Scientist: The target is a putative transcriptional regulator from Betaproteobacteria, possibly just one domain: MIRLRLTELLADESFRRGRRVELLEVAQATGIHRTTLSKMVNVRGYNATLANVDALCKFFRCGVGDIATYVRDEDVPAAAGDVRSAPEQP

The starting nanobody, numbered sequentially along its chain, is: DVQLVESGGGVVQPGGSLRLSCVASGYTYGIKVMGWYRQAPGKEREKVAHISSFGRLHYADSAKGRFTISRDESKNTVYLQMNSLRPEDTAAYYCRAIDILTLNFYWGQGTLVTVSS

Computed backbone of the complex, before any changes:
């Protein structure tokens, strides 16, 4: 599955700034709804749009490979599959 | 919860070397960003070096070329190798970490480094 590394990017940015950078701040800067960002963090296999990925690359000044990674199915906790992905793509 | 414990501080002559260690304990699964700060007497705490969640190394200008940060993930430990120490490096050195799951910051208690003749 494709895992979105938004939590890692938030932590790196928070460390760089010396203060918490939370989803609301990212939403305000990128125009991505806070609920969508929350799903990228909390929903396993969330189907984010490429437009969302593009905006995050601009905000974090990173590449797509910094945002998204492939995780083997055997390395994914079984309980994580219980969370339903929302059909909120643009 | 997470605790950070520094060690390796001490008194050294100018030009000498020290290796600082910071061990993270507790629930450390999300501890992916770790680094070092320092505070000299009468000065503000300043960043020295850190390792990003992607393993990238970052150094303050005062540390470049003299200090090396590294990590042993199997031991939840970050190191700061300090070479060519100067009296200006005299400070309390603090480990800092952030948990990627909670965005909580953690500080160690600090270890004192004194560089004097």

Where do they meet?

Colleague: Mainly along the target's helix from Thr7 to Phe15 and the following loop around Arg20, with its Arg5 and Asp66 also involved. All three binder CDRs and some framework residues take part. Every structure and effect on binding here is computed, not measured. Each variant is compared with the parent, the best design so far.

Scientist: Take M34W/R96Y. The binder's Met34 in CDR1 grazes target Phe15, and its Arg96 in CDR3 packs against that ring. Which way does predicted affinity shift?

Colleague: Sharply downward, and no reliable complex emerges. Two new aromatics may crowd the space around target Phe15, though neither can be blamed separately.

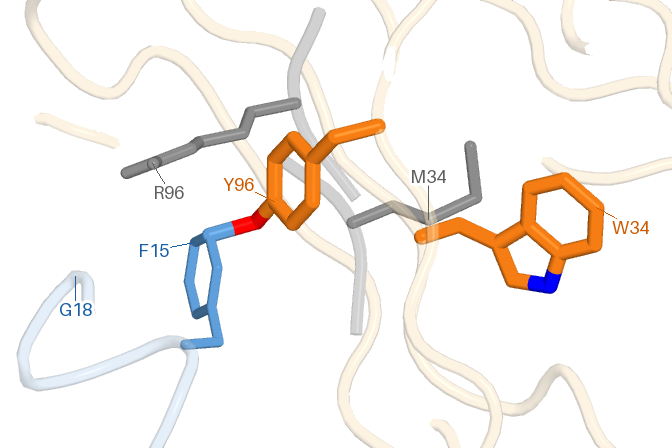
M34W/R96Y near target Phe15 and Gly18, with old side chains gray, new ones orange and target residues blue. The close-ups each come from a single predicted structure, whose polar contacts are dashed; the text goes by what most predictions agree on, which may be fewer bonds.

Scientist: In CDR2, binder Ser53 rests on target Glu8 and hydrogen-bonds to target Asp12 through both backbone and side chain. True or false: S53A changes predicted binding very little.

Colleague: False; it deteriorates. Alanine keeps the packing and the backbone bond but loses the hydroxyl's bond, and binder Phe54 slips off target Asp66. Binder Ile98 reaches target Ser14, apparently too little compensation in this parent.

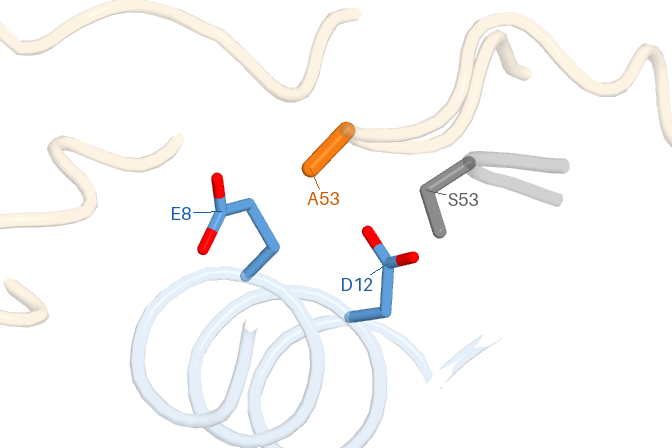
S53A beside target Glu8 and Asp12.

Scientist: Binder Leu103 in CDR3 lies against target Leu10, Ala11 and Arg20. Would L103T outcompete the parent?

Colleague: No, it is predicted to lose badly, with no dependable placement on the target. Threonine is shorter and more polar, so it probably cannot cover that largely nonpolar patch.

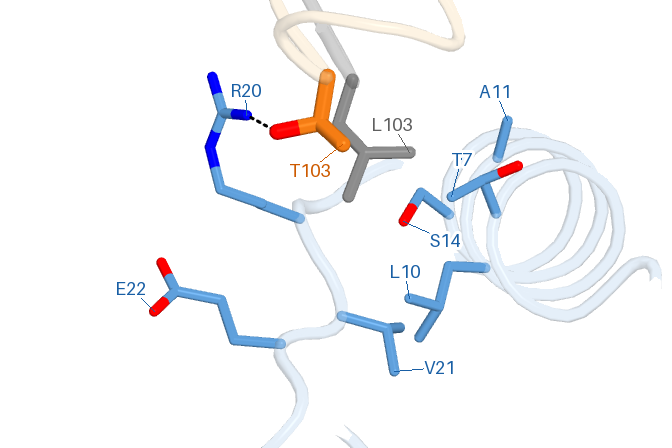
L103T among target Leu10, Ala11, Arg20 and their neighbours.

Scientist: G35Y/S53N changes the binder's Gly35, a CDR1 residue that just brushes target Phe15, and its Ser53, beside target Glu8 and Asp12. A gain or a loss?

Colleague: A large predicted loss, leaving the binding mode uncertain. Tyrosine may not fit where glycine sat, or asparagine may disturb the bonds to target Asp12. This pair cannot tell us which.

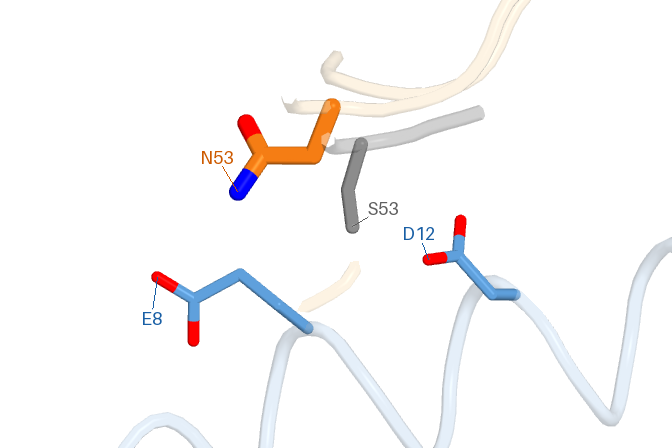
S53N near target Glu8 and Asp12, with the variant overlaid on the parent's pose.

Scientist: Binder Val33 in CDR1 contacts target Ala11, Asp12 and Phe15. Does V33L tighten or loosen the modelled complex?

Colleague: It loosens it greatly, and no convincing arrangement remains. Leucine reaches farther than valine, and I infer there is little spare room against the helix.

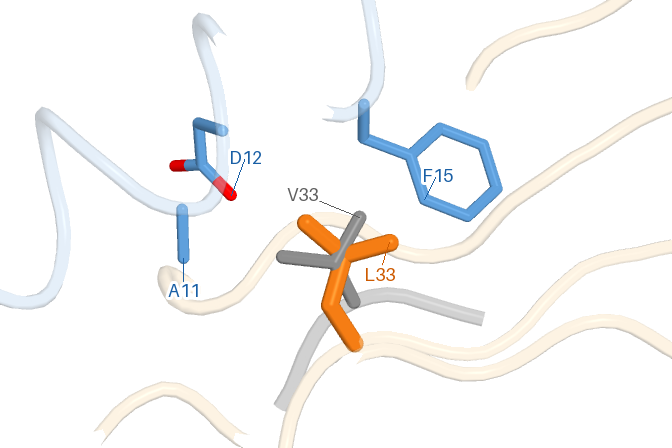
V33L facing target Ala11, Asp12 and Phe15.

Scientist: Binder Phe105 in CDR3 sits against target Ser14, Phe15, Arg19 and Arg20. Where does F105Y send affinity?

Colleague: Steeply down, by prediction, with no trustworthy pose. Only a hydroxyl is added, so perhaps the ring's tip has neither room nor a partner for a polar group.

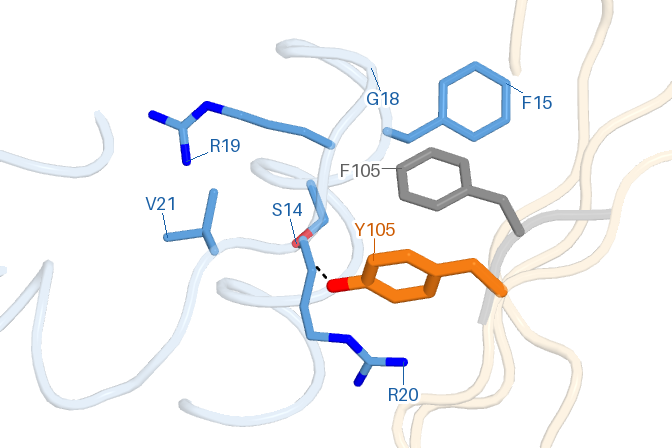
F105Y beside target Ser14, Phe15 and the loop from Gly18 to Val21.

Scientist: S52H/F105L replaces that same phenylalanine along with binder Ser52, which lightly touches target Asp12 from CDR2. True or false: modelled binding hardly moves.

Colleague: False; it becomes much weaker, and the nanobody finds no clear position. Leucine lacks the ring's flat surface and histidine adds bulk, so either or both could be responsible.

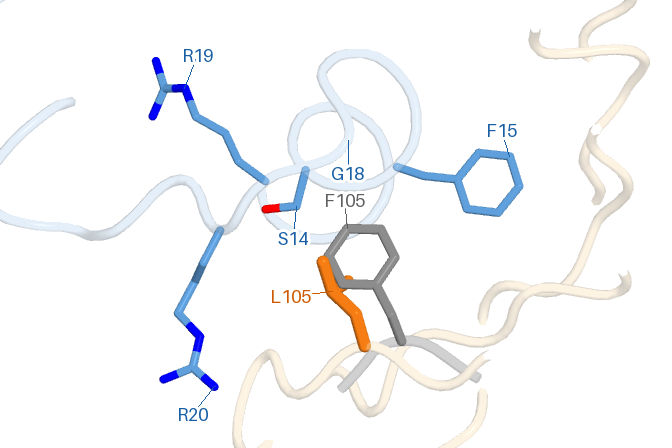
F105L near target Ser14, Phe15, Gly18, Arg19 and Arg20.

Scientist: And F105W, in the same niche between the target's helix and loop? Would it outcompete the parent?

Colleague: No, it is expected to fall far behind, again without a reliable complex. Being aromatic is evidently not enough; the niche seems to suit phenylalanine's particular size and shape.

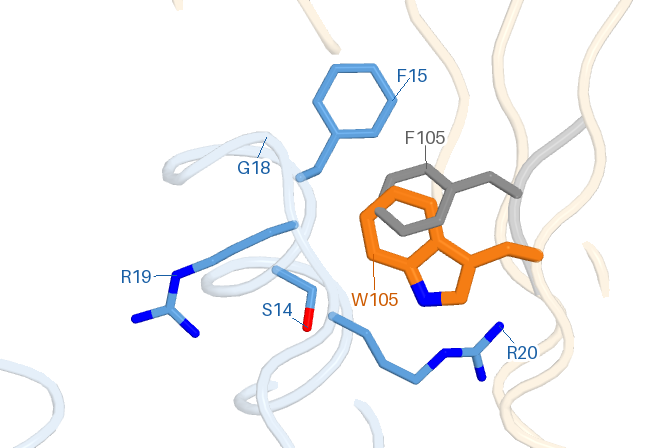
F105W near target Ser14, Phe15, Gly18, Arg19 and Arg20.

Scientist: R96F alone puts a ring where binder Arg96 leans on target Phe15. Gain or loss?

Colleague: A heavy computed loss, with no credible pose. Arginine can bend and lay its charged end against an aromatic face, which a rigid ring may fail to mimic. That would also fit the earlier variant with tyrosine here.

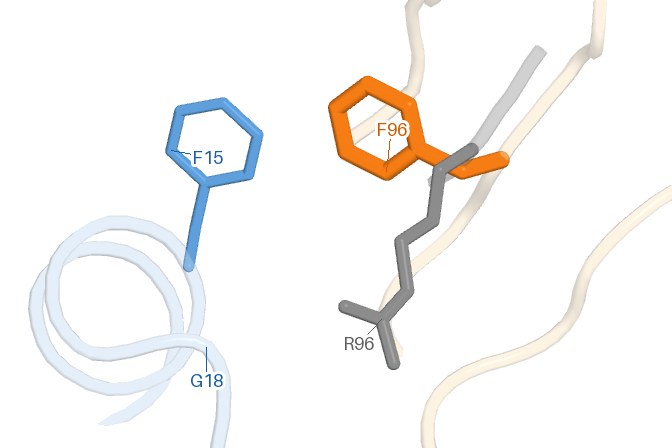
R96F near target Phe15 and Gly18.

Scientist: Now V33P/F54L. Binder Val33 touches target Ala11, Asp12 and Phe15, while binder Phe54 in CDR2 covers target Arg5, Glu8, Leu9 and Asp66. Is the modelled complex tighter or looser?

Colleague: Tighter, so this becomes the parent. Pro33 keeps target Ala11 and Phe15, and Leu54 keeps all but target Leu9. Elsewhere, binder Tyr29 reaches target Val83 and binder Ile98 meets target Ser14. Target Arg20 gains a hydrogen bond from binder Asn104, while losing its backbone bond with binder Thr102 and its contact with binder Phe105. Compact proline and smaller leucine may let the loops settle better, but the credit belongs to the pair.

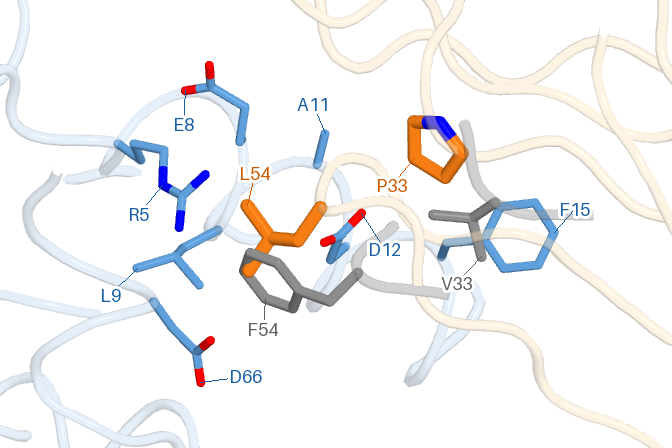
V33P/F54L with target Arg5, Glu8, Leu9, Ala11, Asp12, Phe15 and Asp66.

Scientist: Binder Arg56 in CDR2 forms a salt bridge with target Asp66. Which way does R56K move affinity?

Colleague: Neither way; predicted affinity is about the same, so the parent stays. Lysine preserves the salt bridge, presumably doing arginine's job, although binder Tyr29 loses touch with target Val83.

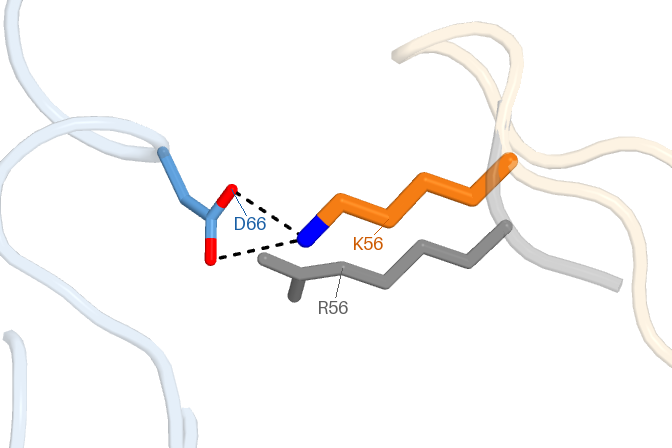
R56K opposite target Asp66.

Scientist: Binder Ala97 in CDR3 only skims target Phe15. True or false: A97G makes little difference to computed binding.

Colleague: False; it improves, and Gly97 is carried forward. Its own contact stays marginal, but binder Tyr29 adds target Arg84, binder Pro33 reaches target Asp12, and binder Ser53 hydrogen-bonds to the backbone of target Glu8. Removing the methyl may allow the surrounding loops to adjust.

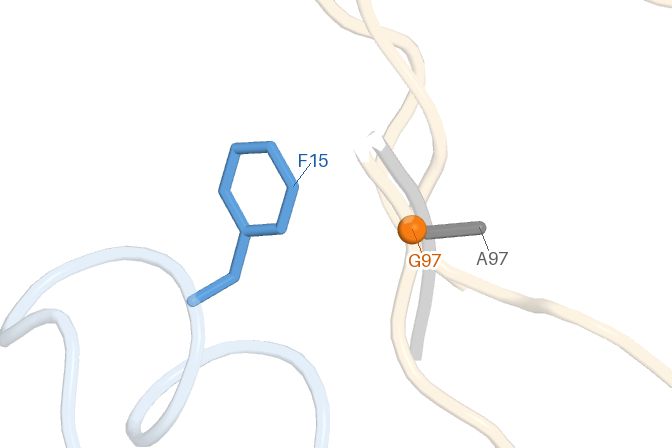
A97G near target Phe15.

Scientist: R56Y removes the charge from the binder's side of the salt bridge to target Asp66. Would it outcompete the parent?

Colleague: Probably not; they look evenly matched in the predictions, and Arg56 stays. Tyrosine packs against the aspartate and hydrogen-bonds to it, while binder Ser53 loses its bond to target Glu8. A hydrogen-bond donor seems sufficient here, charged or not.

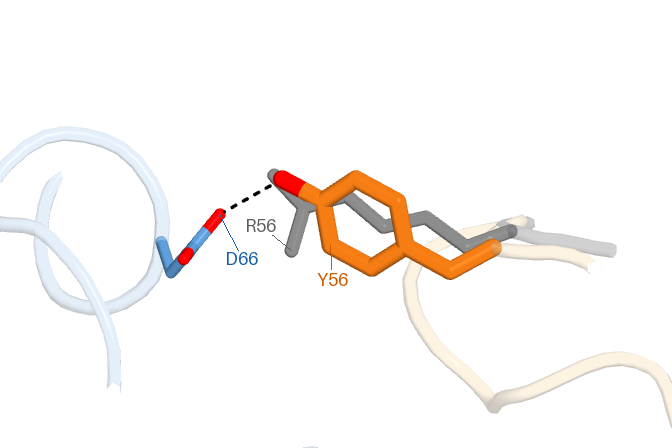
R56Y opposite target Asp66.

Scientist: Binder Ser53 currently packs against target Glu8 and hydrogen-bonds to both it and target Asp12. Is S53G a gain or a loss?

Colleague: Neither, as modelled, so the parent is retained. Glycine keeps only the backbone bond to target Asp12, but the backbone of binder Leu54 now bonds to that aspartate too, plausibly offsetting the losses.

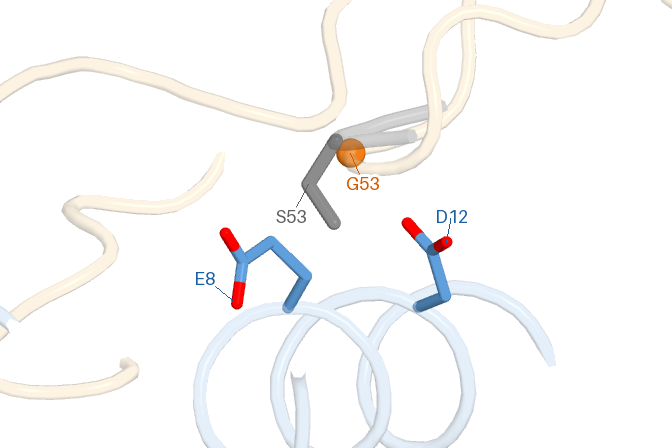
S53G beside target Glu8 and Asp12.

Scientist: What about S53A in the present parent, replacing that serine at target Glu8 and Asp12? Does the modelled complex tighten or loosen?

Colleague: It tightens, giving a new parent. As with glycine, the backbones of binder residues 53 and 54 both bond to target Asp12, but alanine also keeps the packing against target Glu8. The same change hurt earlier, when no second backbone bond appeared. The intervening changes probably let this loop compensate for the missing hydroxyl.

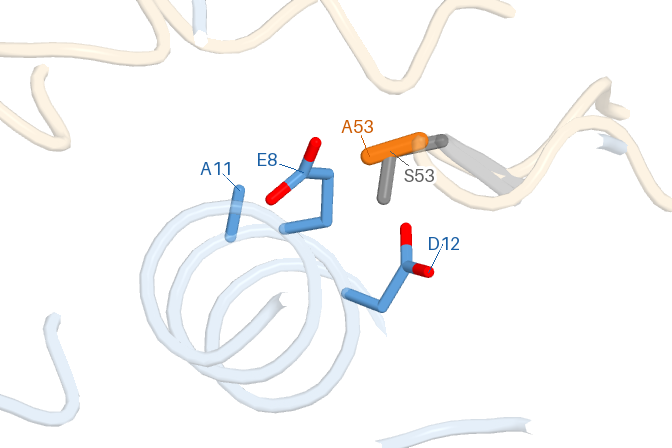
S53A with target Glu8, Ala11 and Asp12.

Scientist: Binder Asn104 in CDR3 hydrogen-bonds to target Arg20. Does N104W raise or lower affinity?

Colleague: It is expected to stay about level, so Asn104 remains. Tryptophan packs against the arginine instead, apparently an even trade for the hydrogen bond.

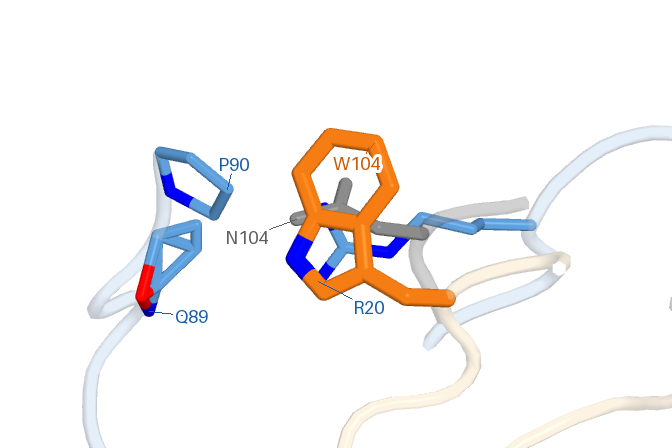
N104W with target Arg20, Gln89 and Pro90.

Scientist: Y29S/P33A changes CDR1, where binder Tyr29 rests on target Val83 and Arg84, and binder Pro33 on target Ala11, Asp12 and Phe15. True or false: predicted binding barely changes.

Colleague: False; it worsens greatly, and the parent stands. Ser29 holds no lasting contact, Ala33 keeps only target Phe15, and binder Ile100 shifts from target Glu8 to Ala11. Lost packing is the likely cause, though the two changes cannot be separated.

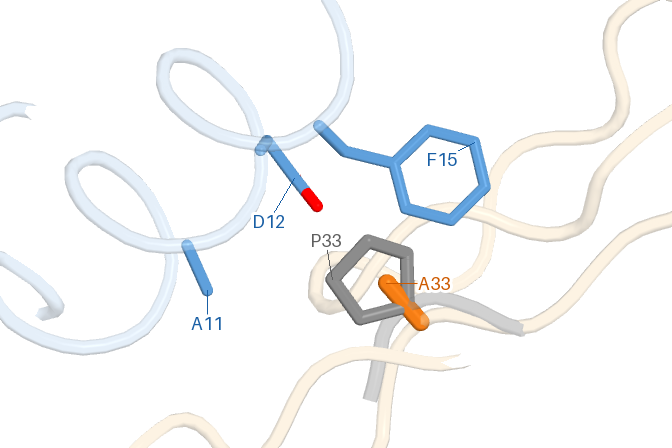
P33A facing target Ala11, Asp12 and Phe15.

Scientist: Which design comes out best overall?

Colleague: The one carrying V33P/S53A/F54L/A97G. It has a confidently modelled interface and is predicted to bind far better than the start: DVQLVESGGGVVQPGGSLRLSCVASGYTYGIKPMGWYRQAPGKEREKVAHISALGRLHYADSAKGRFTISRDESKNTVYLQMNSLRPEDTAAYYCRGIDILTLNFYWGQGTLVTVSS

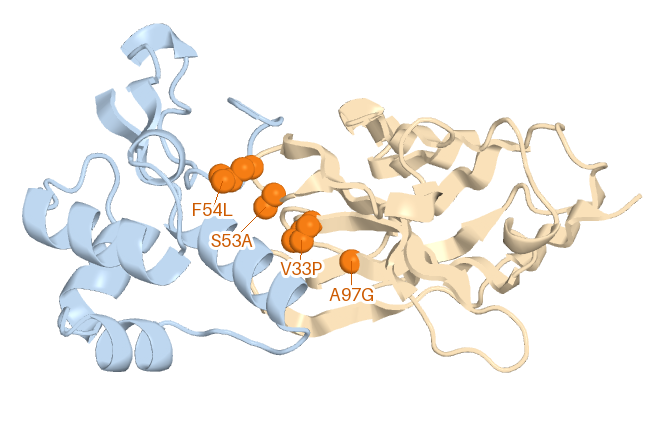
The final complex, with the target pale blue, the binder pale orange and side chains that differ from the start as orange spheres.

Scientist: So what does this target want from a binder?

Colleague: The predictions favor a close fit around the target's Ala11 and Phe15, supplied by binder Pro33, Tyr37, His50, Ile98, Leu103 and Phe105. On the binder, they favor compact proline at 33, hydrophobic leucine at 103, phenylalanine specifically at 105 and glycine at 97. Binder Ala53 and Leu54 offer their backbones to target Asp12 and their side chains to target Glu8, although alanine helps only in the later setting.

The edges look more tolerant. Arginine, lysine or tyrosine at binder position 56 serves target Asp66, and asparagine or tryptophan at 104 serves target Arg20. Binder Tyr29 adds packing on target Val83 and Arg84.

The predictions argue against leucine at binder position 33, aromatics at 96, threonine at 103, tyrosine or tryptophan at 105, and shrinking 29 and 33 together. Added bulk at 34, 35 or 52 is also suspect, though it appears only in paired changes.